# Fitting a nanobody to the phosphocarrier protein HPr

A surface that mixes hydrocarbon side chains with exposed peptide groups makes two demands on a binder. Burying the hydrocarbon is favorable, but any polar group buried with it loses its water and needs a new partner. Our site on the bacterial phosphocarrier protein HPr poses this problem, with helical leucines and a methionine beside loops containing histidine and glycine.

Target sequence: MPEIKVRIASPVGLHARPASQFVKAAARHGGPVSIARPGAEPVDARSMLSVLSLAIGHGEEVVITAEGDNADATLAELSRLVSTADA

Starting nanobody: QVQLVESGGGSVQAGGSLRLSCVASGDTLIIYIMGWFRQAPGKEREGVAALDVESGETYYADSVKGRFTVSLDNAKNTVYLQMNSLKPEDTALYYCAAIGPIPIGPGRSRNYIYWGQGTQVTVSA

The predicted pose of the binder on its target:
Amino acid sequence: MPEIKVRIASPVGLHARPASQFVKAAARHGGPVSIARPGAEPVDARSMLSVLSLAIGHGEEVVITAEGDNADATLAELSRLVSTADA
Amino acid sequence: QVQLVESGGGSVQAGGSLRLSCVASGDTLIIYIMGWFRQAPGKEREGVAALDVESGETYYADSVKGRFTVSLDNAKNTVYLQMNSLKPEDTALYYCAAIGPIPIGPGRSRNYIYWGQGTQVTVSA
């Protein structure tokens, strides 16, 4: 399964608007998308409640996994969203 | 640093309503998200509802949409969960949760999730 490791650039971490943008982008993918802290149990990246439950902060690293067609393109989009402070 | 105290749990018949409350307190109380999770016997804990403190946006699990309403009294740092049209499947231990920053160094912080002790909700057929 394709995966990418990325550091969260948002000053407030992955919550509120940054999390909403991330979840919406993940939901546009035509298959499963997961997010986890490194070495931890993944959660459904298309679920806002699940993403919020990770409490990911600024500068923390996450692992994002996608399955299905266009998984690599989806991972590139999600990586860009969380790697820029302007998201 | 953040303390969460739940109340309002209890037993009710199917079709009934309950209102849960959770009061957040602490020395330096900054909270980004407040919400509710639940854990039924033999199941993993699942998210129920959450509210973004700044924007007021709310989020719900599909299984509770239209029946549960999360709200915030910002002046009292209290989050509520109004549970209507309750079903036996809603029987669980309900936890209040809060997400906010904790300091990890000079000028640096990390988000952390705080959990309450849980309040039992039991719905009889």

Every structure and binding effect described here comes from computer prediction, not experiment. Residues are numbered sequentially along each chain, without an antibody numbering scheme. Each mutant is compared with its parent, the best design so far, beginning with a nanobody that has no reliable pose on HPr.

## Y59L

Computed against the parent, Y59L is negative for binding. This CDR2 change replaces an aromatic ring and its hydroxyl with a smaller aliphatic group. Neither design docks reliably, so contacts cannot explain the difference.

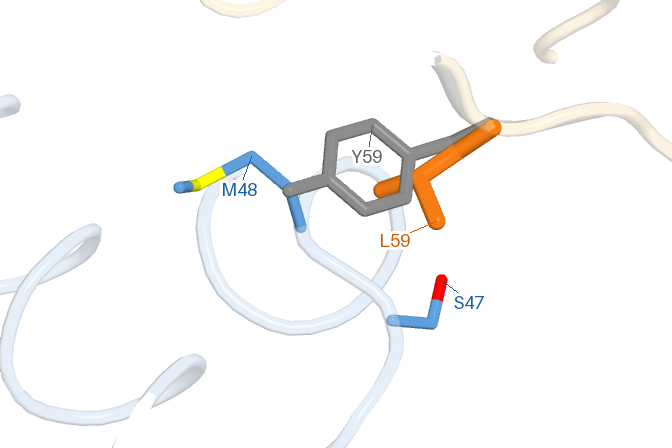
Y59L near target Ser47 and Met48, with the old binder laid onto the new pose, the old side chain gray, the new one orange and target residues blue. Each close-up shows one of several predicted models, with close polar atoms joined by dashes; the text goes by what most predictions agree on, which may be fewer bonds.

## Y32D, Y59A, R110D and N111V

This mutant's predicted binding is weaker than the parent's. It loses tyrosine rings from CDR1 and CDR2, gains negative charge, and trades a CDR3 amide for hydrocarbon. Its placement remains uncertain, and no single change can be blamed.

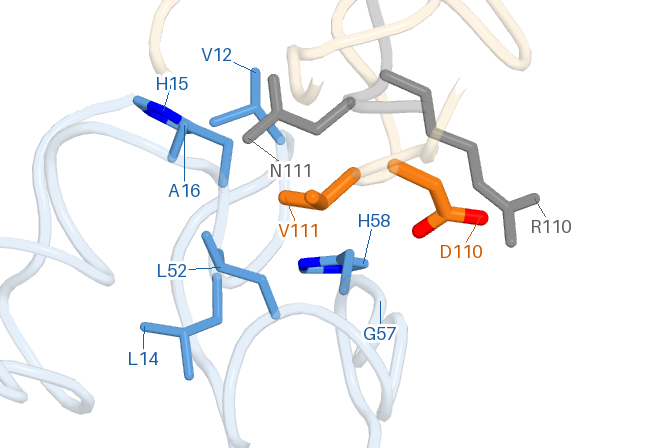
N111V and R110D near target Val12, His15 and His58, with the old binder laid onto the new pose.

## D52S, I99G and Y112H

After D52S, I99G and Y112H, the binder is expected to lose affinity. CDR2 gives up a carboxylate and CDR3 gives up nonpolar bulk, but there is still no dependable pose to interpret.

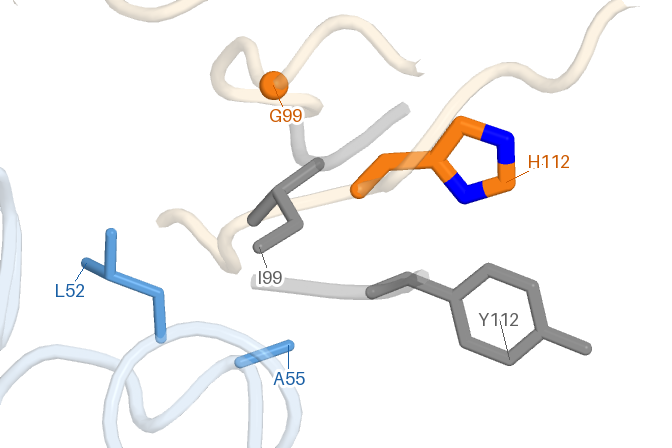
I99G and Y112H near target Leu52 and Ala55.

## E54R, I99L and S109G

With the parent as baseline, E54R, I99L and S109G raise predicted affinity. A defined interface now appears. In CDR3, Leu99 rests against target His15 and Leu52, while Gly109 forms a main-chain hydrogen bond with target His58. Arg54, in CDR2, makes no lasting contact. Nonpolar packing and backbone pairing both suit this mixed surface, although the credit cannot be divided among the changes. This mutant becomes the parent.

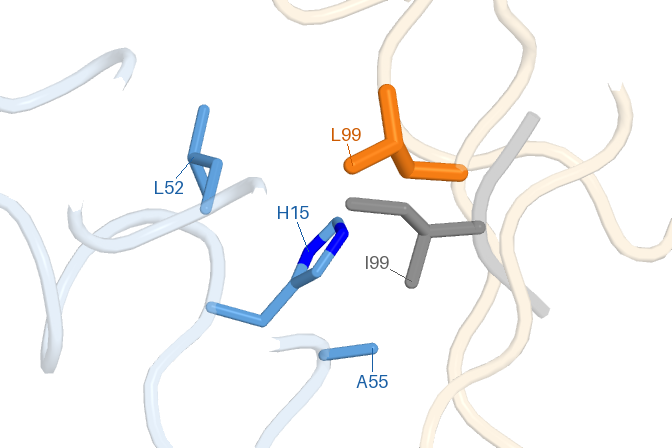
I99L beside target His15, Leu52 and Ala55.

## L99I, P101A and N111V

The computed effect of these CDR3 changes on binding is negative, and the pose becomes uncertain. All three alter contact residues. In the parent, Leu99 meets target His15 and Leu52, Pro101 covers target Val12, and Asn111 hydrogen-bonds to the backbone of target Val12, Ala55 and Ile56. Valine has no side-chain amide to offer, but the cause is not isolated.

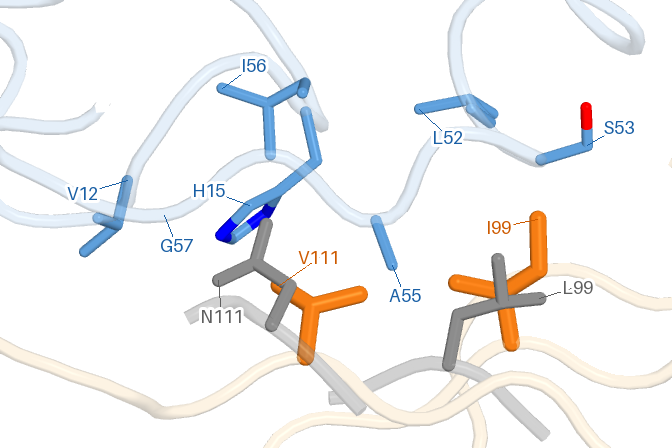
N111V and L99I near target Val12, His15, Leu52 and Ile56.

## L99I, G107S and I113R

Binding of this CDR3 mutant is predicted to be far weaker than the parent's, with no settled pose. Gly107 has no steady contact to lose, whereas Ile113 lies against target Ser53 and Ala55. Arginine there may force a charge into a spot suited to hydrocarbon, though the other changes could contribute.

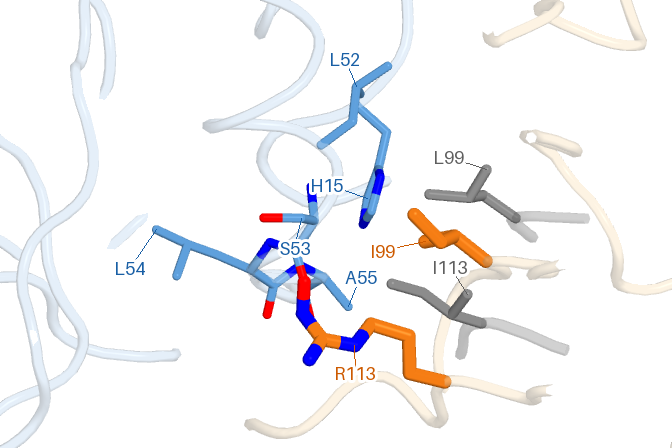
I113R and L99I near target His15, Leu52, Ser53 and Ala55.

## P101A

After P101A alone, the model shows a loss of affinity and no longer places the binder reliably. Proline both covers target Val12 and restricts the CDR3 backbone. Alanine is smaller and more flexible, and either difference might matter in this parent.

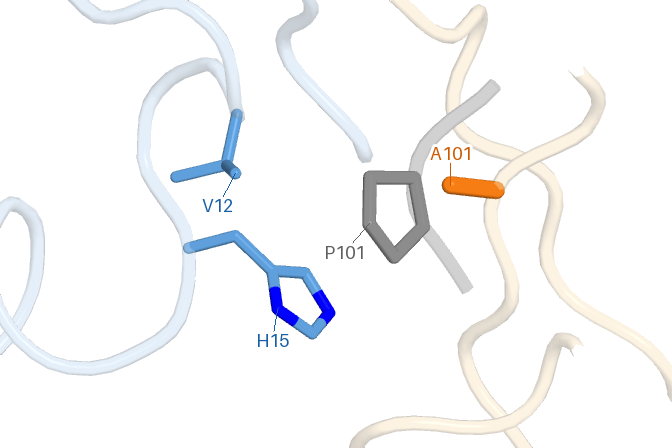
P101A near target Val12 and His15, with the mutant laid onto the earlier design's pose.

## I31N, P101A and N111V

Relative to the parent, I31N, P101A and N111V raise modelled affinity. Ala101 keeps the contact with target Val12. Val111 gives up the asparagine's hydrogen bonds but still lies on target Ala55 and Ile56, and CDR1 residue 31 makes no steady contact in either form.

The interface also shifts. Binder Ile33 reaches target Ala16, and Gly109 gains a main-chain bond to target Pro11. Binder Tyr32 and Leu99 leave target His15, and Arg110 moves away from the like-charged target Arg37. A change that is unfavorable alone, P101A, can evidently belong to a favorable combination. All three changes are carried forward.

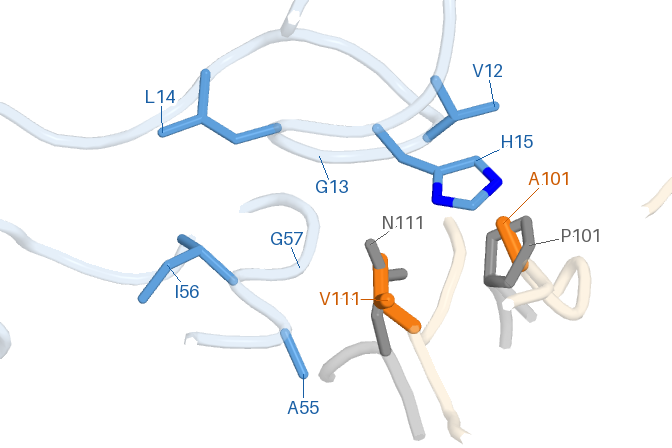
N111V and P101A near target Val12, His15, Ala55 and Ile56.

## N31I, L99I, G109S and V111N

Computed against the new parent, these reversions are negative for binding. Asn111 recovers hydrogen bonds to the backbone of target Val12 and Ile56, and Ile99 still meets target Leu52. However, Ser109 only grazes target Pro11 and His58, where glycine formed main-chain bonds. Binder Ile33 leaves target His15 and Ala16, Ala101 leaves target Val12, and binder Glu44 approaches target Glu41. Together these costs may outweigh the restored bonds and the new packing by binder Tyr32 and Phe37.

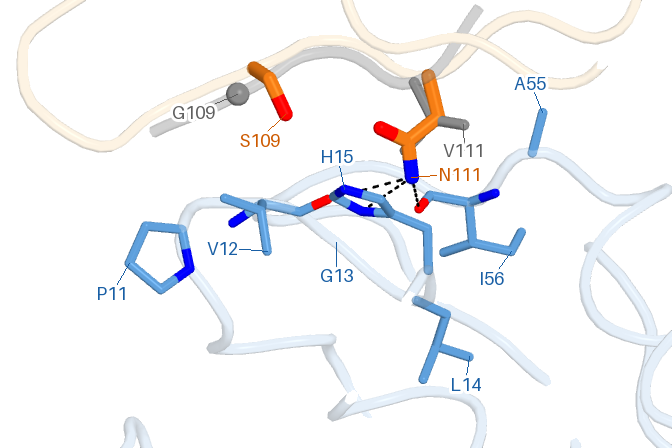
V111N and G109S near target Pro11, Val12 and Ile56.

## L99T, G100E and I113T

Here predicted binding is much weaker than the parent's, and the pose is unresolved. The threonines put hydroxyls where binder Leu99 covers target Leu52 and Ile113 brushes target Leu52 and Ser53. Glutamate adds bulk and charge where Gly100 skims target His15. The combination is probably too polar for this patch.

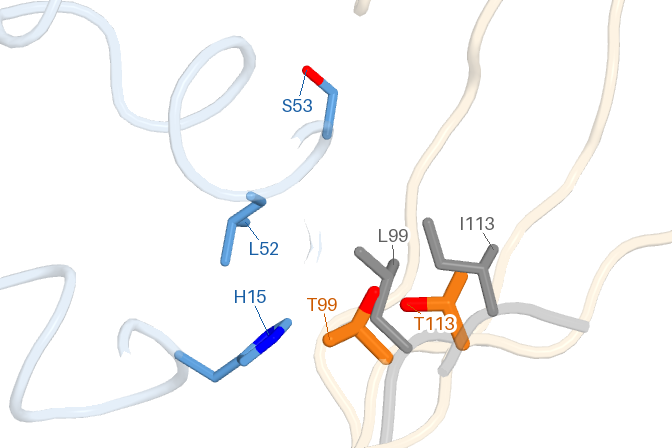
L99T and I113T near target His15, Leu52 and Ser53.

## L99I

After L99I alone, the binder is expected to gain affinity. Leucine reaches only target Leu52, while isoleucine reaches His15 as well, and framework residue Phe37 now settles against target Ser53. The isomers differ in where they branch, so shape is the likely explanation in this parent. The earlier losses involving L99I all included other changes. Ile99 is retained.

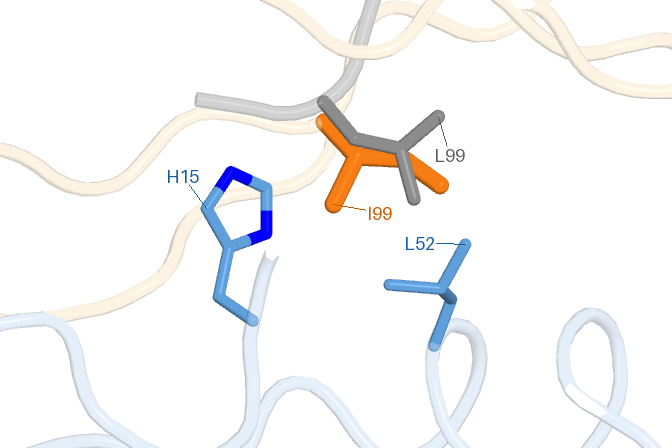
L99I beside target His15 and Leu52.

## I30S, P103R, V111N and Y112I

With the parent as baseline, these changes raise predicted affinity. Asn111 keeps valine's packing on target Ala55 and Ile56, extends it to Gly57, and hydrogen-bonds to the backbone of target Val12 and Ile56. An amide suits exposed peptide groups, although its contribution is not isolated.

Binder Ile112 just brushes target Ala55, and positions 30 and 103 make no steady contact before or after. Binder Arg108 leaves target His58, and Gly109 loses its bond to target Pro11. This mutant becomes the parent.

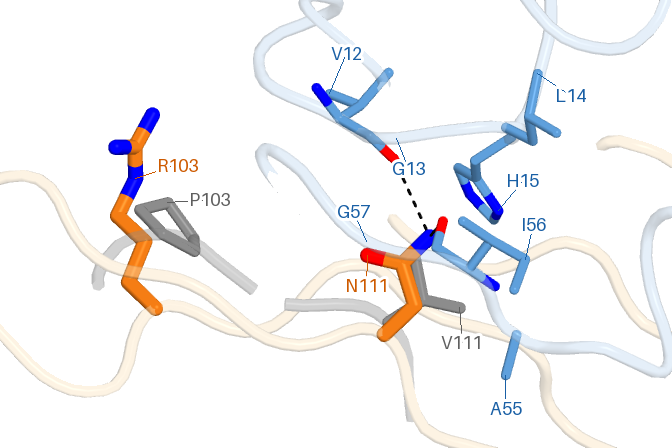
V111N and P103R, with target Val12, Ala55, Ile56 and Gly57.

## I33L, Y59V and A101L

The computed effect on binding is strongly negative, and no reliable pose remains. In the parent, Ile33 of CDR1 touches target His15, Ala16 and Leu52, Tyr59 covers target Met48, and Ala101 meets target Val12 and His15. Every replacement is nonpolar, which suggests that size and shape matter as well as hydrophobicity.

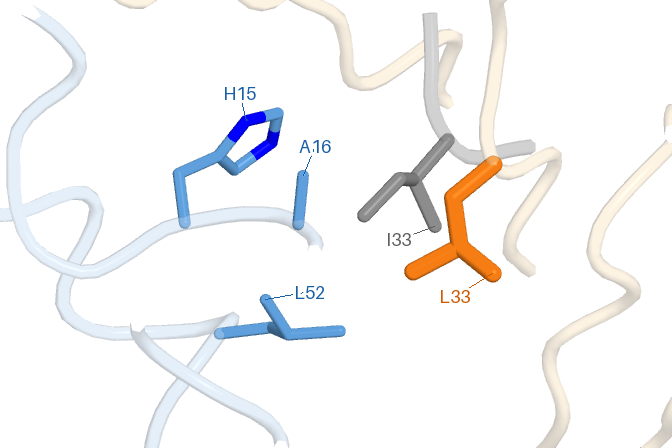
I33L beside target His15, Ala16 and Leu52.

## D52Q

The D52Q mutant is predicted to bind far more weakly than the parent. Aspartate in CDR2 hardly reaches target Ala16. The longer glutamine packs against it, while binder Ile33 loses its own contact with that alanine. Glutamine may be displacing a better-suited nonpolar neighbor, though this exchange alone does not clearly explain so large a loss.

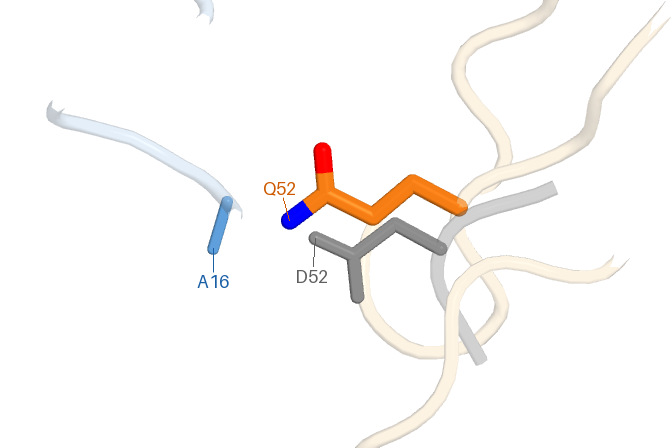
D52Q beside target Ala16.

## Y59K

After Y59K, the model shows a large loss of affinity and an uncertain pose. The binder's tyrosine offers a broad, flat face to the sulfur-containing side chain of target Met48. Flexible, charged lysine is probably a poor substitute against such a surface.

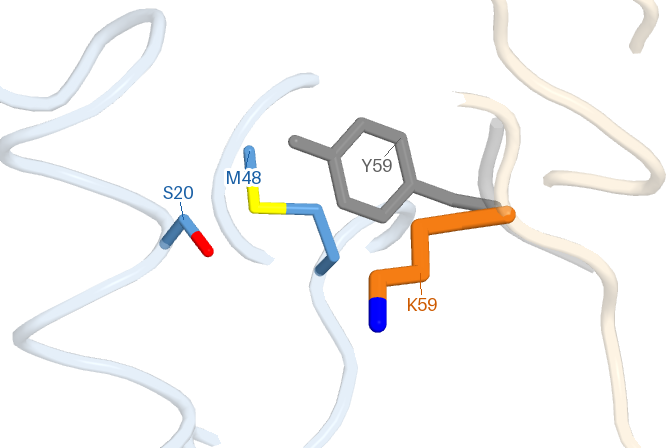
Y59K near target Ser20 and Met48, with the mutant laid onto the earlier design's pose.

## I104G

Compared with the parent, I104G raises predicted affinity. Neither residue has a steady contact with HPr, so the effect appears indirect. Binder Arg110 gains a hydrogen bond through its backbone to target Glu60. Asn111 gains a main-chain bond to target Ala55 while giving up packing on Ile56 and Gly57. Glycine's conformational freedom may let CDR3 align better with the target loop. Gly104 is carried forward.

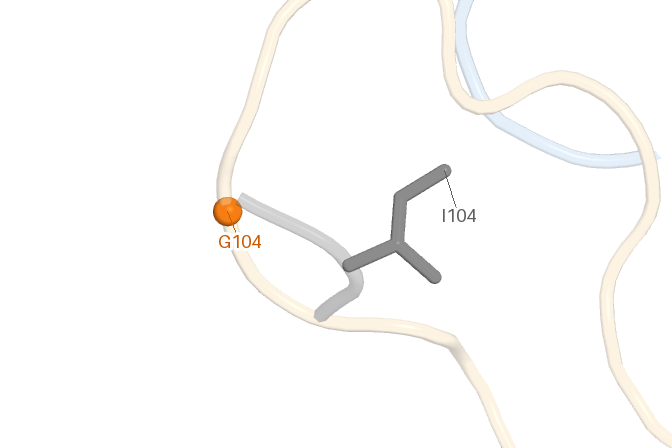
I104G, with the old binder laid onto the new pose and no target residue close enough to draw.

## A101Y

Computed against the parent, A101Y is negative for binding. Alanine touches target Val12 and His15. Tyrosine keeps Val12 and adds both packing and a hydrogen bond to the backbone of target Pro11, but leaves His15. Binder Ile99 also leaves that histidine, and the newly gained bonds to target Glu60 and Ala55 disappear. The large ring seems to win local contacts at the expense of the surrounding fit.

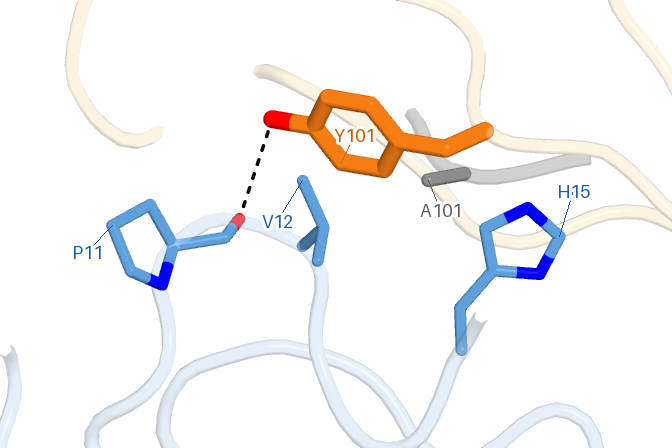
A101Y beside target Pro11, Val12 and His15.

## Y59F, R110Y and I113L

This mutant's modelled binding is much weaker than the parent's. Phe59 keeps target Met48 but loses Leu49, and Leu113 keeps target Ser53 but loses Ala55. Tyr110 removes the positive charge near target Arg37, yet also gives up packing on that arginine and the bond to target Glu60. Asn111 loses its main-chain bond to target Ala55. Any relief of charge repulsion is apparently outweighed by these combined losses.

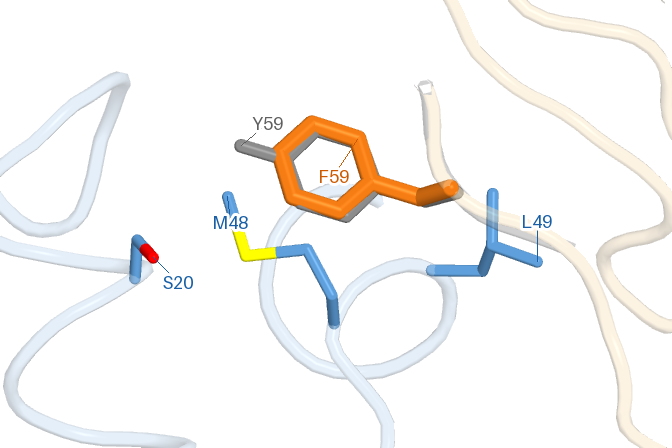
Y59F near target Ser20, Met48 and Leu49.

## G109S

After G109S, the binder is expected to match the parent in affinity. Serine gives up glycine's main-chain bonds to target Gly57 and His58, only grazing them and Glu60, and binder Arg110 loses its bond to target Glu60. New packing by binder Arg108 on target Gly59 and Glu60 may compensate. Glycine is therefore not essential here, but the parent is kept.

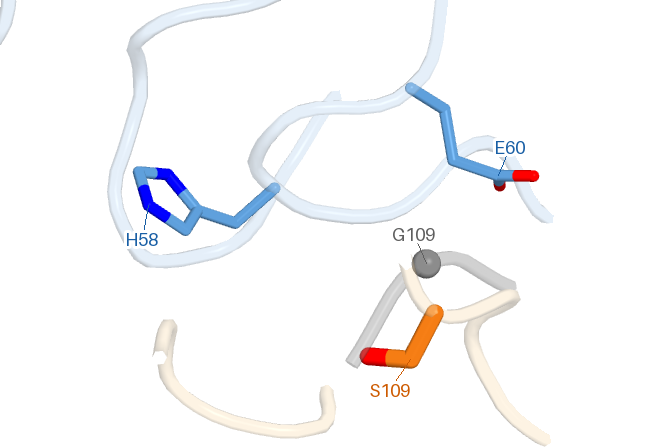
G109S beside target His58 and Glu60.

## The final design

The best design overall is the I104G mutant, which has a confidently modelled interface and far better predicted binding than the start. It carries I30S, I31N, E54R, P101A, P103R, I104G, S109G and Y112I.

Final sequence: QVQLVESGGGSVQAGGSLRLSCVASGDTLSNYIMGWFRQAPGKEREGVAALDVRSGETYYADSVKGRFTVSLDNAKNTVYLQMNSLKPEDTALYYCAAIGAIRGGPGRGRNIIYWGQGTQVTVSA

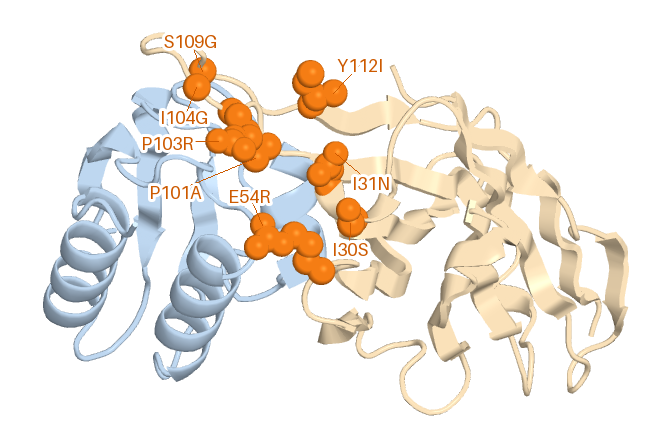
The final complex, with the target pale blue, the binder pale orange and side chains that differ from the start as orange spheres.

## What HPr wants from a binder

The predictions favor closely fitted nonpolar side chains over the target's His15 and helical surface. Binder Ile33 and Ile99 share target His15 and Leu52, with Ile33 also covering Ala16. Binder Tyr59 lies across target Met48 and Leu49, and every mutant replacing it fares worse. Binder Phe37 and Ile113 meet target Ser53, with Ile113 extending to Ala55. At binder position 101, compact alanine suits target Val12 and His15 better than tyrosine in the final setting.

Along the target loops, the predictions favor partners for the backbone. Binder Asn111 bonds to target Val12, Ala55 and Ile56, Gly109 pairs with target Gly57 and His58, and Arg110 bonds to target Glu60 despite the nearby positive charge. Glycine at binder position 104 appears to help from outside the interface. There is some latitude, since serine is tolerated at 109 and valine serves at 111 in earlier parents.

The models argue against lysine at binder position 59, glutamine at 52 and bulky residues at 101, and, less directly, against polar or charged groups at 99 and 113. They also warn against prizing a new contact without checking which neighboring contacts it costs.